# Tuning a minibinder against RimM, change by change

The target is ribosome maturation factor RimM from Alphaproteobacteria: MANKLITIAQIKGAHGVRGEARIRSYTADPVACFSYGPFLDEAGKPVLTPVKWRPVKDGFVVTFRENLQREAVAALRGTKLYAPREALPATDEDEFYITDLLGLDAVSPEGEHLGKIASVQNFGAGDLLEIDTSSGRIFVAFTRDAVPDISLNDRKVTVILPEDDGEDGAEEKG

The starting design is an 80-residue minibinder: SERERRRLLRRNKRRAVRELRKKPGAEDVIATIYSKNTVQVVYLYEGKLYVLYFGPDAGGAVPKFIDEYIEDGAPYEIFQ

Predicted structure:
């Protein structure tokens, strides 16, 4: 009957002198706490709107649109931040075999050898494949569009590298 | 509106890529629209890994946020 609120984050204190806040996320994928619109208070009122954030050990450093001074952010230490339960996503399937991917050959769809899988990293917004190539290390989104095929038997991962700036031009293509 | 939000995210994504392409030390830029409220930008700068996220309201401040992160000297650390 009543709308349910879920605690999704907590302000841990001020960071630096620019009015940034340290935030701990309570969501399973830590960065997901930023996906549900403005943070709400326990009464369900919007109180803080993140505009930029970056991961740090055990949380994020966040800038809010509300343009708070450092002292105001410090006074918010311990404040819990909420989202409506209905805004949270349904189920997902985050089953991956990280150790099975390490050391596999990364190849293009045309069969060109690109390099080897060096790691699989999750920065809270989804997984990225780190590929060790002859030209250095590159990162590719670990999505079905960018990684259409994984063959453990052939010890190969098919990777589609993103286009440069054309992917996000005025008339985009995928 | 959701349509306006998507437009703002795409614009912020493009701003980040354009800014990083101007920087001689920037390499391996990946920008992804993660959700209705989030652009993820991952890049190497002078051999160090940076991971930065923007909401729709970041707007024209995106280049400044990229520069501030680099200047703070606290790139993302990967722990094994």
């Amino acid at each position: 009957m009543a709308n349910k609120l879920i605690t999704i984050a907590q302000i841990k204190g001020a960071h630096g002198v620019r009015g940034e806040a340290r935030i701990r996320s309570y969501t399973a994928d830590p960065v997901a706490c930023f996906s549900y619109g403005p943070f709400l208070d326990e009464a369900g009122k919007p109180v803080l709107t993140p505009v930029k954030w970056r991961p740090v050990k055990d949380g994020f450093v966040v800038t809010f649109r509300e343009n708070l001074q450092r002292e105001a952010v410090a006074a918010l230490r311990g404040t819990k931040l909420y989202a409506p339960r209905e805004a949270l996503p349904a189920t997902d399937e985050d089953e991956f075999y990280i150790t099975d991917l390490l050391g596999l050959d990364a190849v293009s769809p045309e069969g060109e050898h690109l390099g080897k899988i060096a790691s699989v990293q999750n920065f809270g917004a989804g997984d990225l494949l780190e590929i060790d190539t002859s030209s250095g290390r590159i990162f590719v989104a670990f999505t079905r569009d960018a990684v259409p095929d994984i063959s453990l038997n052939d010890r190969k991962v098919t990777v589609i590298l993103p286009e440069d700036d054309g992917e996000d031009g005025a008339e985009e293509k995928g | 509106s959701e349509r306006e939000r998507r437009r703002l995210l795409r614009r912020n994504k493009r701003r980040a890529v354009r800014e990083l392409r101007k920087k001689p030390g920037a390499e391996d830029v990946i920008a992804t629209i993660y959700s209705k409220n989030t652009v993820q930008v991952v890049y190497l700068y002078e051999g160090k890994l940076y991971v930065l996220y923007f909401g729709p309201d970041a707007g024209g401040a995106v280049p400044k946020f990229i520069d501030e992160y680099i200047e703070d000297g606290a790139p993302y650390e990967i722990f094994q």

All structures and binding effects here are computed rather than measured, so they may be mistaken.

## The site

The binder's third strand pairs with a RimM strand, with backbone hydrogen bonds from binder Y53 to target W53 and from binder G55 to target V51. The binder's second helix lays F65 against target V51, K52 and T63. Acidic binder residues meet target R18 and R65.

Each round modifies the best design so far, called the reference, and is judged against it. Changes always refer to binder positions.

## Round 1: D28N and E68R

Loop residue D28 has no lasting contact with RimM, while E68, on the second helix, rests against target R18. What happens with asparagine at 28 and arginine at 68?

Result: The pair is predicted to destabilize the complex greatly, leaving no reliable pose. Repulsion between the new arginine and target R18 is plausible, though neither change is tested alone.

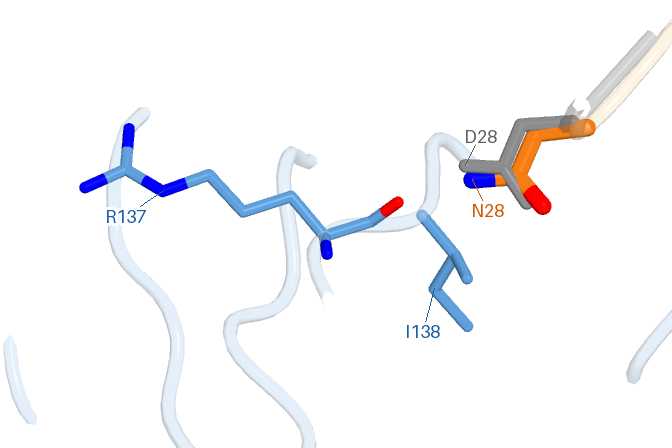
D28N overlaid on the earlier pose, with the old side chain gray, the new one orange, and target R137 and I138 blue. Each close-up shows one of several predicted models, with close polar atoms joined by dashes; the description keeps to bonds found in a majority of the models.

## Round 2: V51Y, Y53V and E68Q

On the pairing strand, binder V51 and Y53 both touch target P55 and F123, and Y53 also reaches target V31, W53 and A125. Can they trade side chains while E68, beside target R18, becomes neutral?

Result: Predicted affinity is far lower, and the binder cannot be placed with confidence. Valine may leave the ring's space unfilled, while tyrosine may crowd position 51.

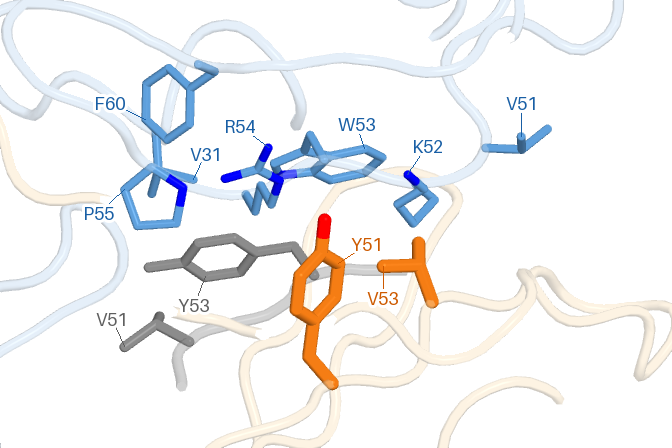
Y53V and V51Y on the earlier pose, near target V31, W53 and P55.

## Round 3: R10N, F54L and A58Q

R10, on the first helix, makes no regular contact. F54 leans from the pairing strand onto target K52, and loop residue A58 grazes target V51. How do these replacements fare?

Result: The predicted effect is strongly negative, with no trustworthy structure to inspect. Losing the flat ring against the lysine's hydrocarbon stem could contribute.

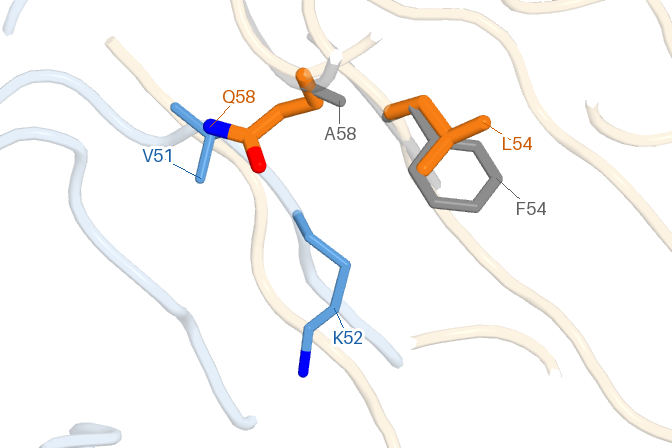
F54L and A58Q on the earlier pose, with target V51 and K52.

## Round 4: I30L and E68Y

I30, on the first strand, brushes target F139 and V140, and E68 lies against target R18. What do leucine and tyrosine do here?

Result: They are predicted to be very harmful, and no convincing pose emerges. Every variant so far that removes the acid at 68 has fared badly, hinting that the charge matters, although other changes always came along.

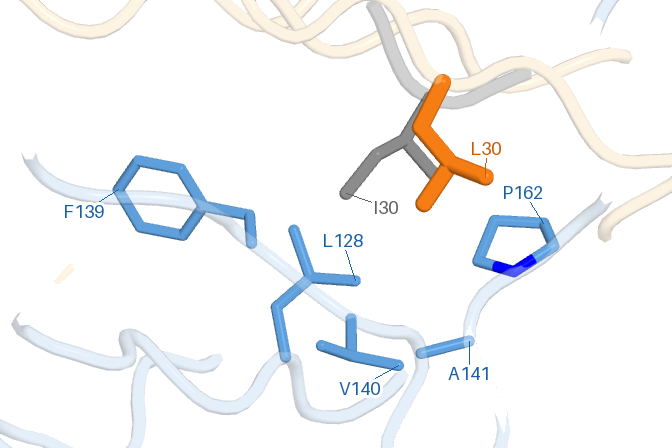
I30L on the earlier pose, near target F139, V140 and P162.

## Round 5: R10L, L52E and A61N

The reference is still the starting design. Its L52, on the pairing strand, touches target K52, while helix residues R10 and A61 have no stable partner on RimM. What follows when all three change?

Result: Predicted affinity is higher, and this becomes the reference. The binder shifts, and E52 keeps the contact with target K52 while adding a salt bridge. That pairing is the likeliest contributor, since L10 and N61 stay out of steady contact.

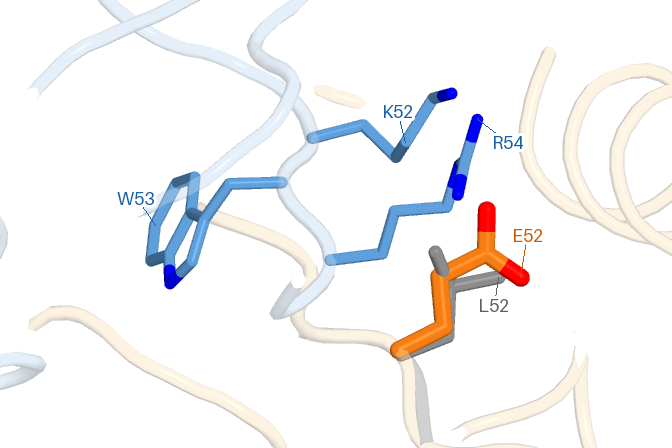
L52E with target K52, W53 and R54, the old binder overlaid on the new pose.

## Round 6: I33R, K36N and Q40M

Strand residues I33 and Q40 do not consistently reach RimM, and loop residue K36 only skims target S35. How does the complex respond to changing them?

Result: The changes are predicted to destabilize it severely, leaving the pose uncertain. The old contacts do not explain why.

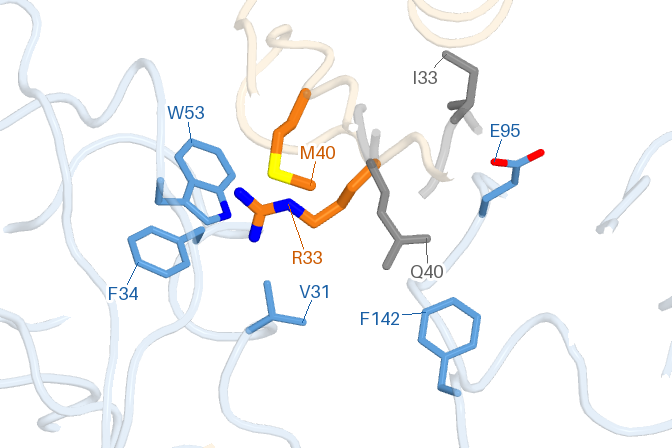
Q40M and I33R on the earlier pose, with target V31, F34, W53, E95 and F142.

## Round 7: I30K, D57E and I78D

Loop residue D57 forms a salt bridge with target R65. In the current reference, neither I30 nor I78 holds a contact. What comes of lengthening the acid and replacing both isoleucines with charged residues?

Result: The predicted effect is positive, and all three changes carry forward. The pose moves, and E57 now lies against target R65 as well as bridging to it. Glutamate's extra reach may help, though it is not tested separately.

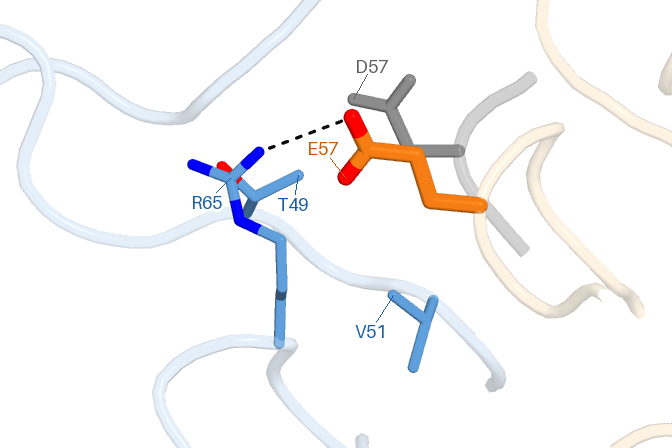
D57E with target T49, V51 and R65.

## Round 8: E57H, F65V and D78L

E57 pairs with target R65, F65 nestles among target V51, K52 and T63, and loop residue D78 has no regular partner. What if they become histidine, valine and leucine?

Result: Predicted affinity is much lower, with no dependable pose. Histidine cannot supply the negative charge, and valine probably covers less of the target strand.

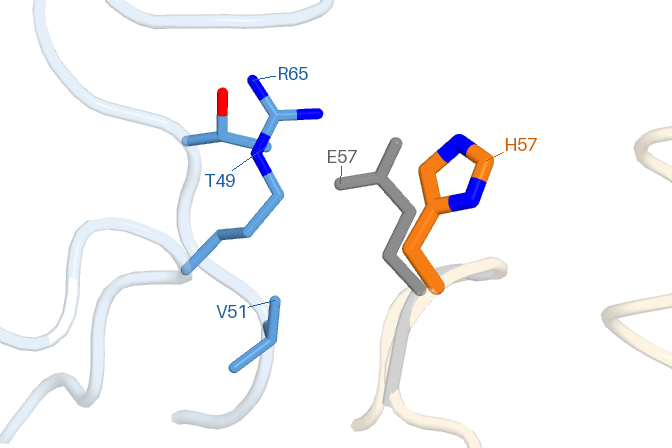
E57H on the earlier pose, beside target T49, V51 and R65.

## Round 9: Q40L, F65L and D78Y

Of these residues, only F65 steadily touches RimM, at V51, K52 and T63. Can leucine, also hydrophobic, stand in for it alongside the other changes?

Result: This set is predicted to be very harmful, and the binder's placement is unresolved. Hydrophobic character alone may be too little at 65.

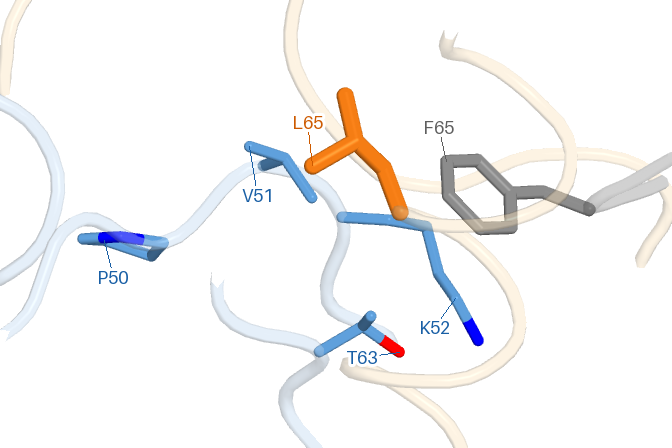
F65L on the earlier pose, with target V51, K52 and T63.

## Round 10: F65E, A74L and D78A

Here an acid replaces F65 next to target K52. Loop residue A74 lightly touches target R54, and D78 remains unpartnered. How does this combination do?

Result: The predicted effect is heavily negative, again without a credible pose. A charge may be poorly suited to lying against target V51, even with a lysine nearby.

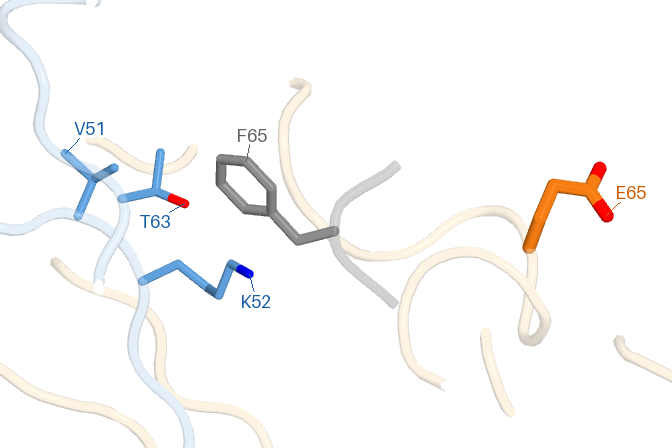
F65E on the earlier pose, with target V51, K52 and T63.

## Round 11: K30R, Y53F and Y76A

K30 has no lasting contact, and Y53 sits against target V31 and W53. Loop residue Y76 touches target P55 and F123, hydrogen bonding to the latter's backbone. What happens when K30 becomes arginine and both tyrosines are trimmed?

Result: The changes are predicted to be harmless but bring no clear gain, so the reference stays. In a shifted pose, F53 keeps the old contacts and adds target A125, suggesting the hydroxyl is dispensable. A76 only grazes its former partners, and R30 brushes target F139. New contacts from binder E71 to target R18 and binder F79 to target V56 may compensate.

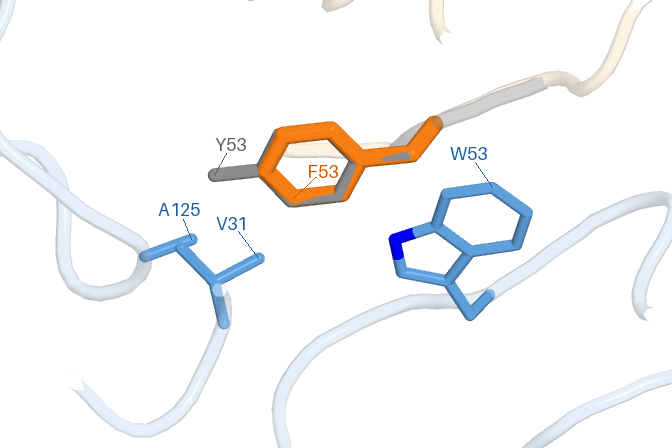
Y53F with target V31, W53 and A125, the old binder overlaid on the new pose.

## Round 12: K30I, E46K and F65L

Neither K30 nor loop residue E46 engages RimM, whereas F65 spans target V51, K52 and T63. How does leucine at 65 fare in this company?

Result: Predicted affinity is far lower. The binder repositions, and L65 keeps target K52 and T63 but loses V51. Gains elsewhere, including I30 against target F139 and P162, do not rescue it. Every replacement of F65 has accompanied a large drop, suggesting that the ring's breadth matters.

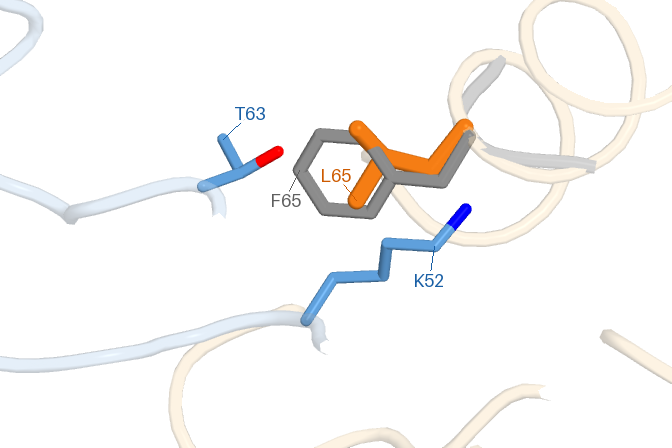
F65L with target K52 and T63, the old binder overlaid on the new pose.

## Round 13: F54V, E68D and Y69N

F54 rests on target K52. On the second helix, E68 now forms a salt bridge with target R18, and Y69 lies against target R54. What do smaller side chains do at all three?

Result: They are predicted to destabilize the complex and are not kept. D68 retains the bridge and N69 hydrogen bonds to target R54, but V54 loses target K52 and merely skims target V51 and W53. That lost packing may be responsible. Binder K64 also nears the like-charged target R18, and E57 no longer lies against target R65.

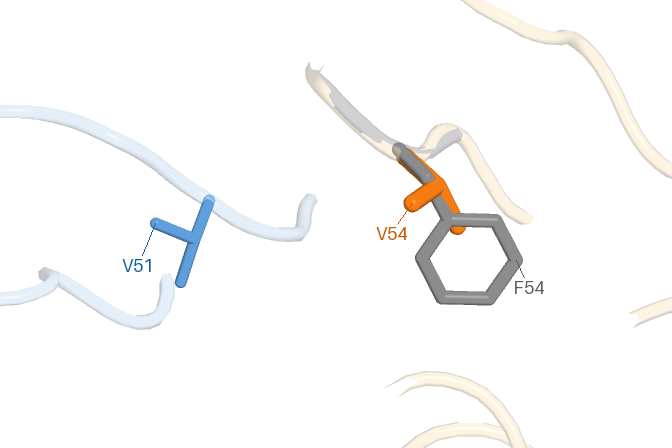
F54V with target V51, the old binder overlaid on the new pose.

## Round 14: K22G, Q40E and G60D

K22 is on the first helix, Q40 on the second strand and G60 in a loop, none in steady contact with RimM. What does making the binder more negative at these positions do?

Result: The trio is predicted to be helpful and joins the reference. The new residues still lack regular partners, but the pose adjusts: binder E71 forms a salt bridge with target R18, and binder F79 meets target V56 and K57. The benefit may be indirect, perhaps through a better charge match to this basic site.

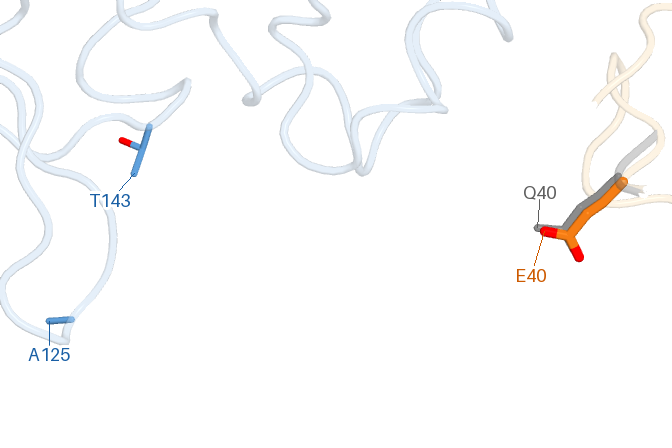
Q40E with target A125 and T143.

## Round 15: L49K and Y69T

L49, on the third strand, has no consistent contact, and Y69 leans on target R54. What is the effect of lysine and threonine?

Result: The pair is predicted to stabilize the complex and is kept. T69 gives up target R54 for a hydrogen bond to target K52, while K49 stays unpartnered. The new bond may contribute, but the two changes are not separated.

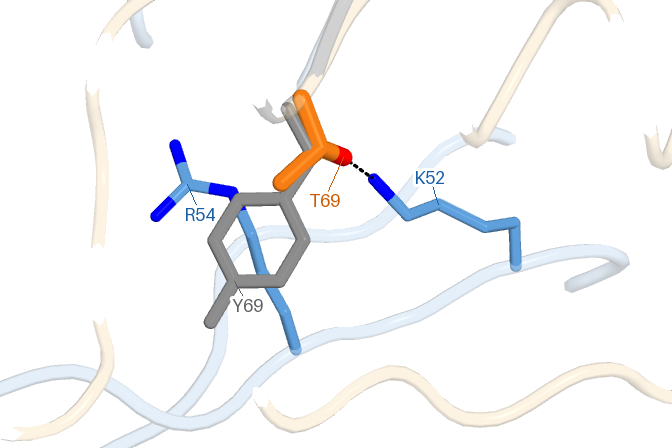
Y69T with target K52 and R54.

## The final design

The round 15 design is the best overall, with far higher predicted affinity than the start. It carries R10L, K22G, I30K, Q40E, L49K, L52E, D57E, G60D, A61N, Y69T and I78D.

Its sequence is: SERERRRLLLRNKRRAVRELRGKPGAEDVKATIYSKNTVEVVYLYEGKKYVEYFGPEAGDNVPKFIDETIEDGAPYEDFQ

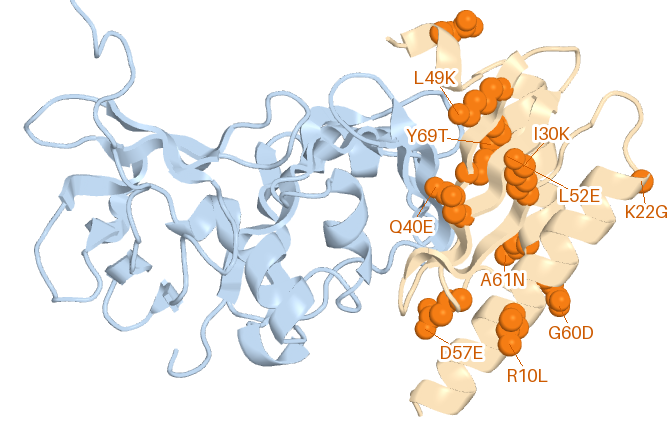
The final complex, with RimM pale blue, the binder pale orange, and side chains that differ from the start as orange spheres.

## What RimM wants from a binder

The predictions favor a strand paired with target V51 through W53 and supported by aromatic rings. Binder position 53 takes tyrosine or phenylalanine against target V31 and W53, F54 covers target K52, and F65 spans target V51, K52 and T63.

Around that core, they favor acids facing RimM's basic residues: binder E52 for target K52, E57 for target R65, and E68, E71 and D72 for target R18. Threonine at 69 offers target K52 a further polar partner.

The modelled outcomes argue against replacing the rings at 53, 54 or 65 with smaller, nonaromatic side chains, and against removing the acids at 57 or 68. Because changes always came in groups, these preferences are inferences, with the most repeated support for keeping F65.